A leucine lies in the middle of this site on the RNA-binding protein KhpA, from Acidobacteriota. It belongs to a largely helical, nonpolar face bordered by charged side chains. The binder was a helical miniprotein of 93 residues. All structures and outcomes here were computed, so they are forecasts of binding and not measurements.

Target, possibly a single domain of the protein: MNFEAFVTDVLTPVLDHPEALRVEVKGEGRKMDVLIFAEPKDRGRIIGKGGRMISSLRTLAKAAGEKAGLNVSLELYDGDEPRER

Starting binder: MEELTKEEIIDLIEKLFENPSNLAEFAAELIQNPDEFSEIFEALLTLLVVSAKKKKNKKAIDLLKYAAEAGKKKFKSPELQKILDEYLEELNQ

The predicted pose of the binder on its target:
């Protein structure tokens, strides 16, 4: 499973700034954490109406991971560091 | 009454995405788990509707209307019925 490619393929057509999309995948034992970084203005598009887009991504990632014996979590990261002090 | 098959879902995915083999592979693996099929159907349809509207692909939009109508006939969950009605409304815009 290539979760980076999966998230990229799904999100690229819906984002205004797909060039800023980053996906980090970290595995530890049977756990796999997928973290999505995107342009702050695009975060609402990744969440979708009623959170349905992000929930859909979680559902598909979890189901695909389950077939491979993995517990997959998928989250949108919103902790951009401020550049000003 | 016809039901959506794995092959039909894969065909929709292959028509909608520029790199369809990754998504088609995920869909094939997910459909093999029938206890989760309604939830997986909803998730896939959500992604496909968003992509088809963004790309303004008329063929895909027509296929997704058919898929949503078939889903309404197959799945009687009130929650899923509401979501499918919302997608049908969005696809008709």
């Amino acid at each position: 499973m290539n979760f980076e490619a999966f998230v990229t393929d799904v999100l690229t057509p819906v984002l205004d700034h797909p060039e800023a999309l980053r996906v980090e995948v970290k595995g530890e034992g049977r756990k796999m954490d997928v973290l999505i970084f995107a342009e702050p203005k695009d975060r609402g598009r990744i969440i979708g109406k009623g959170g349905r887009m992000i929930s859909s991504l979680r559902t598909l990632a979890k189901a695909a991971g389950e077939k491979a014996g993995l517990n997959v979590s998928l989250e949108l990261y919103d902790g951009d560091e401020p550049r000003e002090r | 009454m016809e039901e959506l098959t794995k092959e039909e879902i894969i065909d929709l995915i292959e028509k909608l995405f520029e790199n369809p083999s990754n998504l088609a592979e995920f869909a094939a693996e997910l459909i093999q788990n029938p206890d989760e099929f309604s939830e997986i159907f909803e998730a896939l349809l959500t992604l496909l509707v968003v992509s088809a509207k963004k790309k303004k692909n008329k063929k895909a939009i027509d296929l997704l209307k058919y898929a949503a109508e078939a889903g309404k006939k197959k799945f009687k969950s009130p929650e899923l019925q509401k979501i499918l009605d919302e997608y049908l409304e969005e696809l008709n815009q």

At the outset, the binder's third helix lay across that leucine, L60, and reached the target's V10, V14 and M53. Each candidate was built from the working design, the best so far, and compared with it. Substitutions below are always in the binder, and their contact partners always in the target.

The first candidate changed E to W at position 29, in helix 2, where the glutamate had rested against K67. It was predicted to bind more weakly and was dropped. The model could not place it reliably. Losing an acid beside a lysine may have mattered.

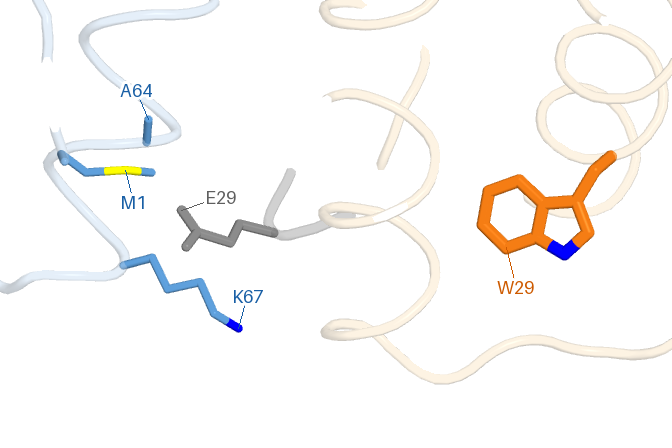
E to W at position 29, laid onto the earlier pose near target M1, A64 and K67, with the old side chain gray, the new one orange and target residues blue. These views use one predicted model apiece and draw its polar contacts as dashes; the text goes by what most predictions agree on, which may be fewer bonds.

Next came E to S at position 29, L to F at 30, K to E at 54 and E to P at 90. E29 had touched K67, L30 had no steady partner, and E90 grazed K49; K54 lay against P13 and V14 and formed a salt bridge with D16. This candidate was less likely to bind, by the model, and its placement was uncertain. An acid facing D16 or a proline within a helix could each explain that.

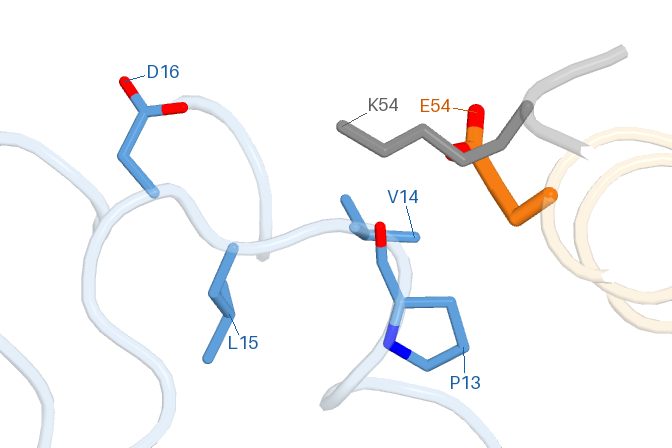
K to E at position 54, with target P13, V14, L15 and D16.

Another candidate combined N to S at position 19, Q to N at 32 and L to A at 47. N19 had touched D9 and Q32 nothing consistently, while L47 reached V10, M53, S56, L57 and L60. The set was predicted to destabilize the complex, and no dependable pose emerged. Alanine probably left this nonpolar patch underfilled.

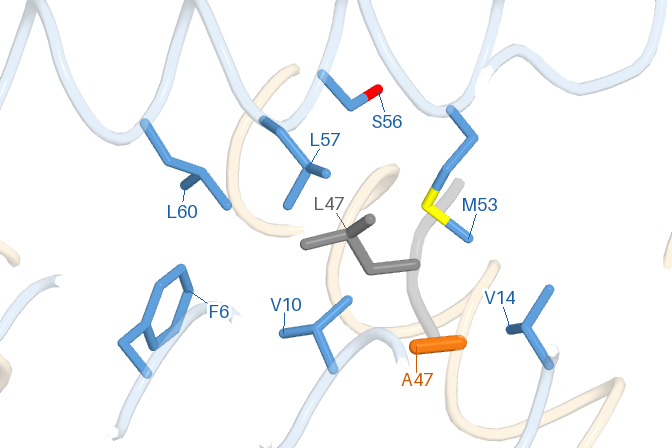
L to A at position 47, with target F6, V10, V14, M53, S56, L57 and L60.

Q to A at position 32 was tried with E to I at 39, K to W at 55 and E to D at 90. Of the old residues, E39 lay against T59, K55 brushed P13, E90 brushed K49, and Q32 was free. Predicted binding was far weaker. Without a trustworthy pose the cause stayed open, though two charged side chains had become nonpolar.

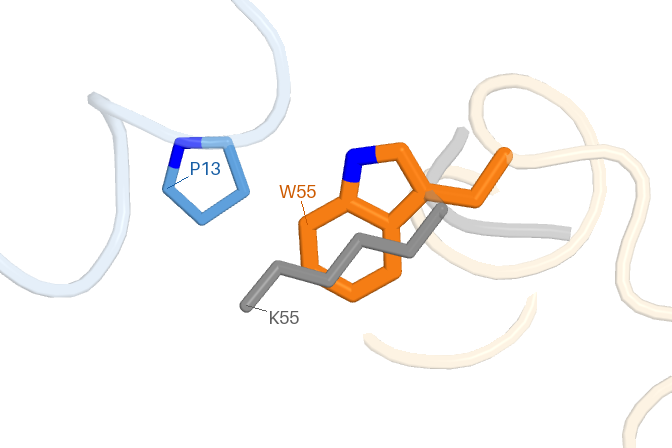
K to W at position 55, with target P13.

The starting design then received K to Y at position 6, L to M at 23 and P to K at 78. Only L23 had a steady partner, F6. The candidate was predicted to bind more tightly and became the working design. M23 now met V10, and binder F17 gained P13 as K54 lost it. Flexible methionine may have eased the packing, although Y6 and K78, still without contacts, could have acted indirectly.

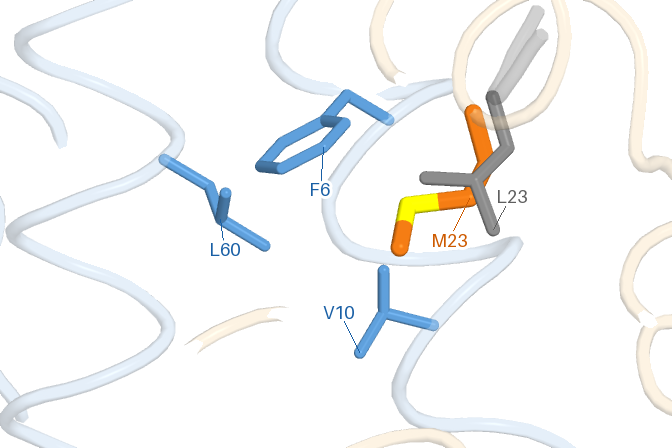
L to M at position 23, with target F6, V10 and L60.

I to L at position 10 and L to I at 16, in helix 1, came with L to I at 47 and V to A at 50, in helix 3. I10 had been free and L16 grazed P13; L47 covered V10, M53, S56 and L60, and V50 met V14 and M53. The model rated this candidate more likely to bind, and it was kept. The pose shifted: I47 retained V10 and S56, while A50 and I16 made only glancing contacts. Helix 1 engaged, with L10 on A63 and K67, Y6 on E66, I13 on A64 and F17 moving to M1. Trimming helix 3 may have let helix 1 settle against the target.

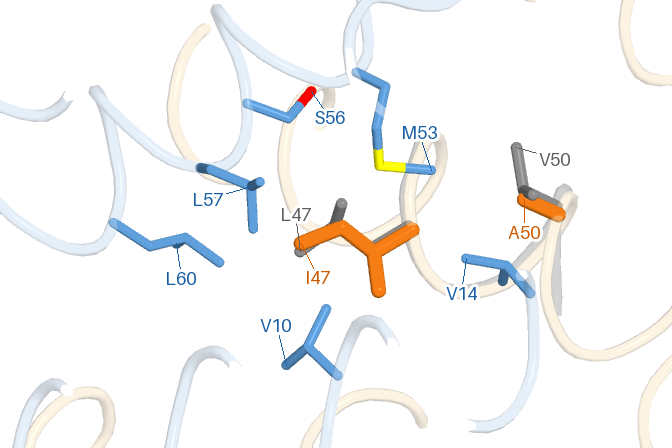
L to I at position 47 and V to A at 50, with target V10, V14, M53, S56, L57 and L60.

The next substitutions were L to M at position 48, A to I at 67 and I to V at 83. Only I83 had touched the target, at R52. Together they were predicted to stabilize the complex and were carried forward. V83 still met R52, while binder L10 gained E66 and I16 gained L60. Since M48 and I67 stayed off the interface, an adjustment within the binder is plausible.

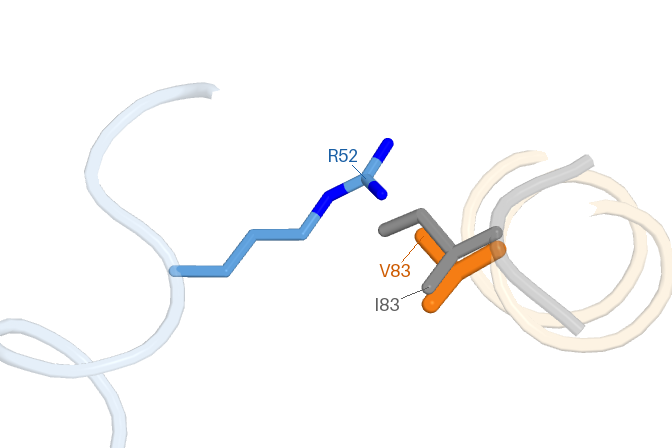
I to V at position 83, with target R52.

P to Y at position 20 was joined by E to Y at 39 and S to I at 51. P20 had rested on F6 and D9, E39 on T59, and S51 lightly on P13 and V14. Binding was predicted to weaken, so the working design stood. Y39 kept T59 and I51 pressed on P13 and V14, but Y20 found no partner. The pose moved, costing binder Y6 its hydrogen bond to E66 and L10 its contacts with E66 and K67. The added bulk may have displaced helix 1.

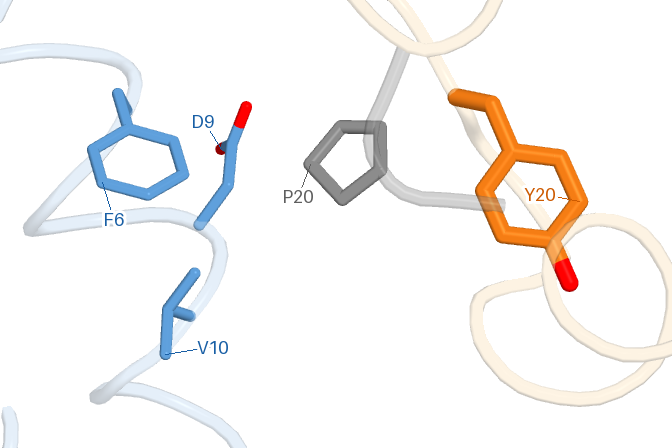
P to Y at position 20, with target F6, D9 and V10.

Then came I to T at position 13, I to F at 47 and E to D at 86. I13 had met A63 and A64, I47 had met V10 and S56, and E86 formed salt bridges with K49 and R52. This candidate was far less likely to bind, by the model, and was discarded. F47 additionally reached M53, L57 and L60, but T13 moved to F6, D86 kept only R52, and helix 1 lost its polar links to E66 and K67. Wider contact at one position apparently could not repay losses elsewhere.

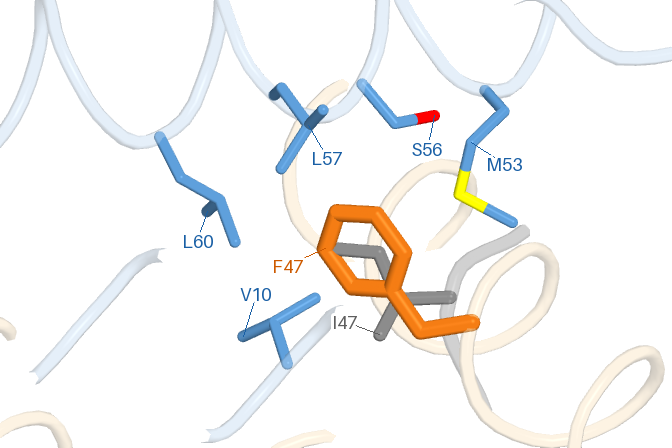
I to F at position 47, with target V10, M53, S56, L57 and L60.

K to Q at position 55 was tested alone; the lysine had lain against P13. Tighter binding was predicted, and Q55 entered the working design. It preserved that contact and added a hydrogen bond to the P13 backbone. Its neutral amide probably suited the backbone carbonyl there.

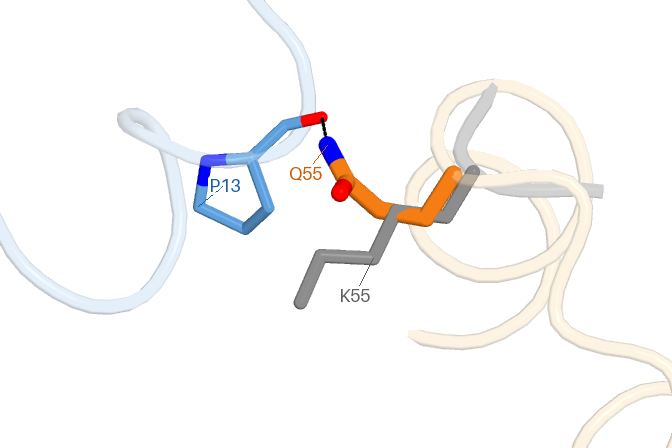
K to Q at position 55, with target P13.

L to M at position 45 replaced a helix 3 residue with no steady partner. Predicted binding was essentially unchanged, and the substitution was not kept. M45 also stayed clear of the target, and binder A50 lost V14, evidently at little cost.

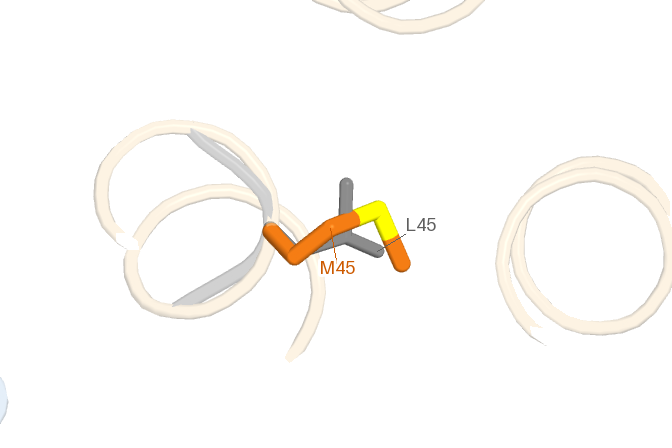
L to M at position 45, with no target residue near enough to draw.

Another candidate carried L to V at position 44, Q to W at 55 and V to Y at 83. L44 had touched L60, Q55 was hydrogen-bonded to P13, and V83 met R52. The set was predicted to destabilize the complex greatly and was rejected. Each new residue kept its partner, W55 even retaining the backbone bond, but binder I16 lost L60, P20 lost F6 and S51 lost P13. The large rings may have pushed the surfaces apart.

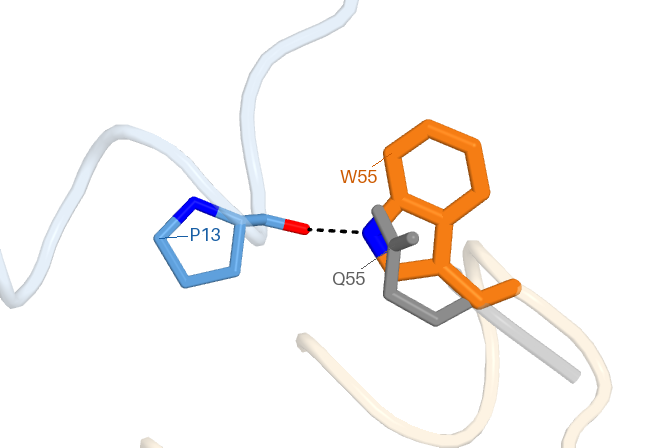
Q to W at position 55, with target P13.

N to Q at position 33, in a loop, accompanied E to D at 39 and G to A at 71. Only E39 had a partner, T59. By the model this candidate was more likely to bind, and it became the working design. D39 merely grazed T59 and binder I16 lost F6 and L60, so the contacts do not explain the gain. Alanine in place of glycine may have steadied helix 4.

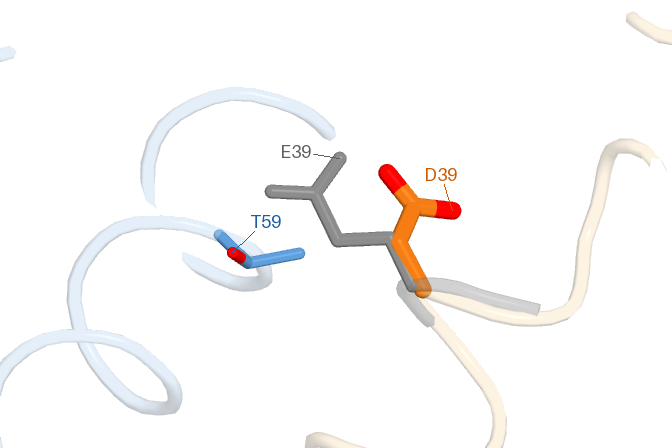
E to D at position 39, with target T59.

Helix 1 next received D to N at position 11, E to M at 14 and F to Y at 17. D11 had formed a salt bridge with K67, E14 lay against M1 and K67, and F17 sat among M1, F3, F6, L60 and A64. The candidate was predicted to bind more weakly and was set aside. N11 hydrogen-bonded to K67, M14 added A64, and Y17 traded packing on L60 for hydrogen bonds to the L60 and A61 backbone. These may not have repaid removing both acids beside K67 and putting a hydroxyl in a nonpolar pocket.

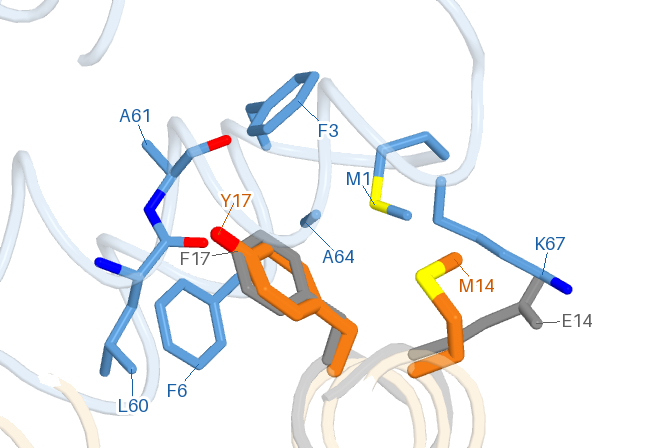
F to Y at position 17 and E to M at 14, with target M1, F3, F6, L60, A61, A64 and K67.

Y to N at position 6 came with I to A at 40 and E to D at 42. Y6 had leaned on E66 and hydrogen-bonded to it; I40 grazed T59 and L60, and E42 grazed R52 and S56. Far weaker binding was predicted, with no reliable pose, and the candidate was dropped. Asparagine may have been too short to reach E66, and alanine may have loosened the binder's own packing.

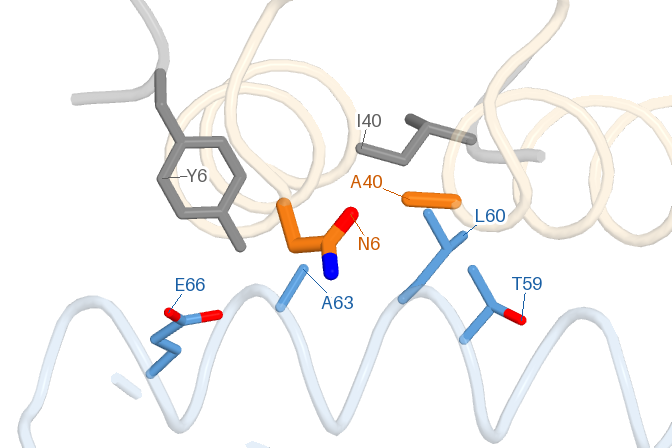
Y to N at position 6 and I to A at 40, laid onto the earlier pose near target T59, L60, A63 and E66.

P to H at position 20, A to M at 43 and S to L at 51 followed. P20 had touched F6 and D9, A43 had touched S56, T59 and L60, and S51 had touched P13. The model found this candidate much less likely to bind, and it went no further. L51 kept P13, but H20 lost F6, M43 lost L60, and binder Y6 and L10 no longer packed against E66. Small residues here probably allowed a closer approach.

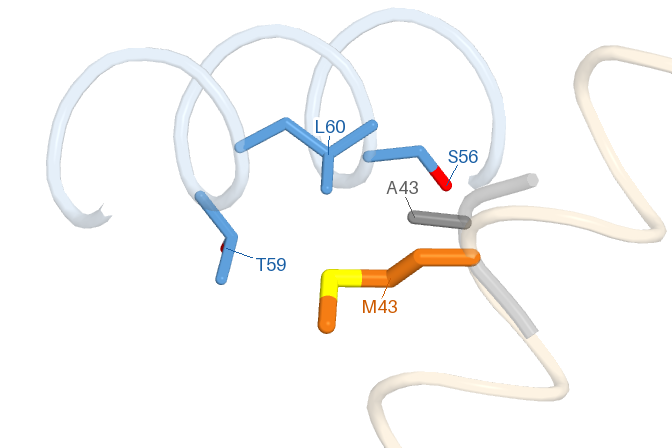
A to M at position 43, with target S56, T59 and L60.

L to E at position 12, S to G at 21 and N to D at 57 all replaced residues without steady partners. The candidate was about as likely to bind, by the model, and was not adopted. The new residues stayed off the interface too, which probably explains the tolerance, although binder P20 lost D9.

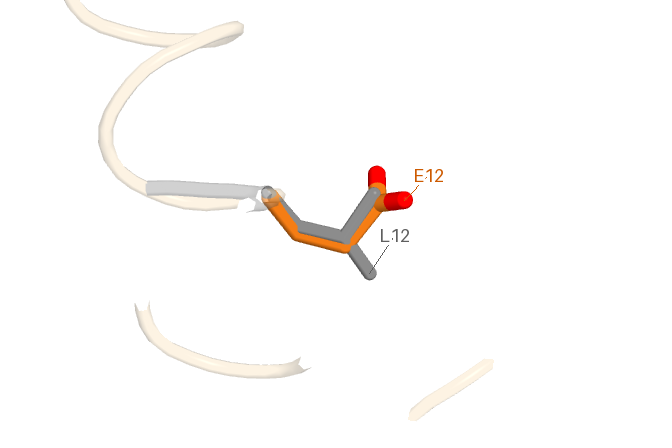
L to E at position 12, with no target residue near enough to draw.

F to R at position 17 was combined with P to V at 20 and L to F at 44. F17 had filled the pocket of M1, F3, F6, L60 and A64, P20 met F6 and D9, and L44 met L60. The substitutions were predicted to destabilize the complex severely and were discarded. R17 left the pocket for a salt bridge with D9, V20 and F44 had no steady partners, and binder I13 lost A63 and A64. An exposed salt bridge was probably poor compensation for buried nonpolar surface.

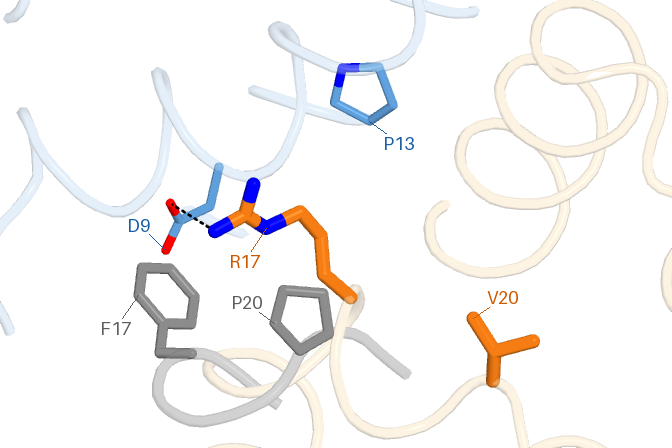
F to R at position 17 and P to V at 20, with the old binder laid onto the new pose near target D9 and P13.

The best design overall was therefore the candidate that introduced Q33, D39 and A71, carrying all the substitutions kept before it. It was predicted to bind far more tightly than the start, with a confidently modelled interface.

Final binder: MEELTYEEILDLIEKIFENPSNMAEFAAELIQQPDEFSDIFEALLTIMVASAKKQKNKKAIDLLKYIAEAAKKKFKSKELQKVLDEYLEELNQ

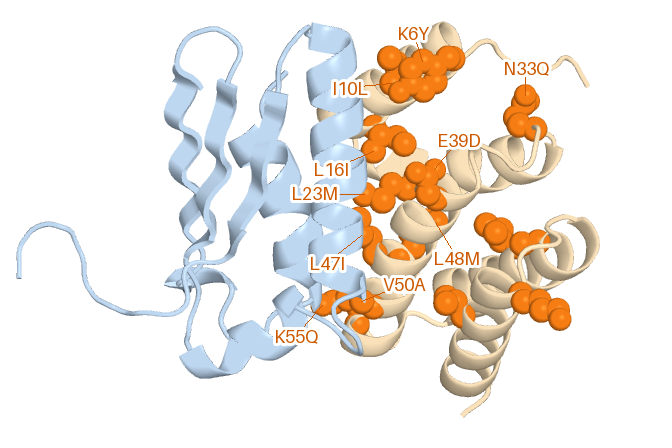
The whole final complex, with the target pale blue, the binder pale orange and side chains that differ from the start as orange spheres.

For this target, the predictions favor a nonpolar centre supplied by binder helices 1 and 3. Phenylalanine at 17 fills the pocket between target F6, L60 and A64, and aliphatic residues at 10, 13, 44 and 47 cover A63, A64, L60 and V10. Compact residues suit the close approaches: proline at 20, alanine at 43 and 50, and serine at 51.

At the rim, they favor matched polar partners: binder Y6 for target E66, D11 and E14 beside K67, K54 for D16, Q55 for the P13 backbone, and E86 and Y87 for R52. They disfavor extra bulk at 20, 43, 47, 51 and 55, alanine at 47, polar groups at 13 or 17, and removal of the rim's complementary charges. Apart from Q55, these preferences rest on modelled contacts and grouped substitutions, so each remains an inference.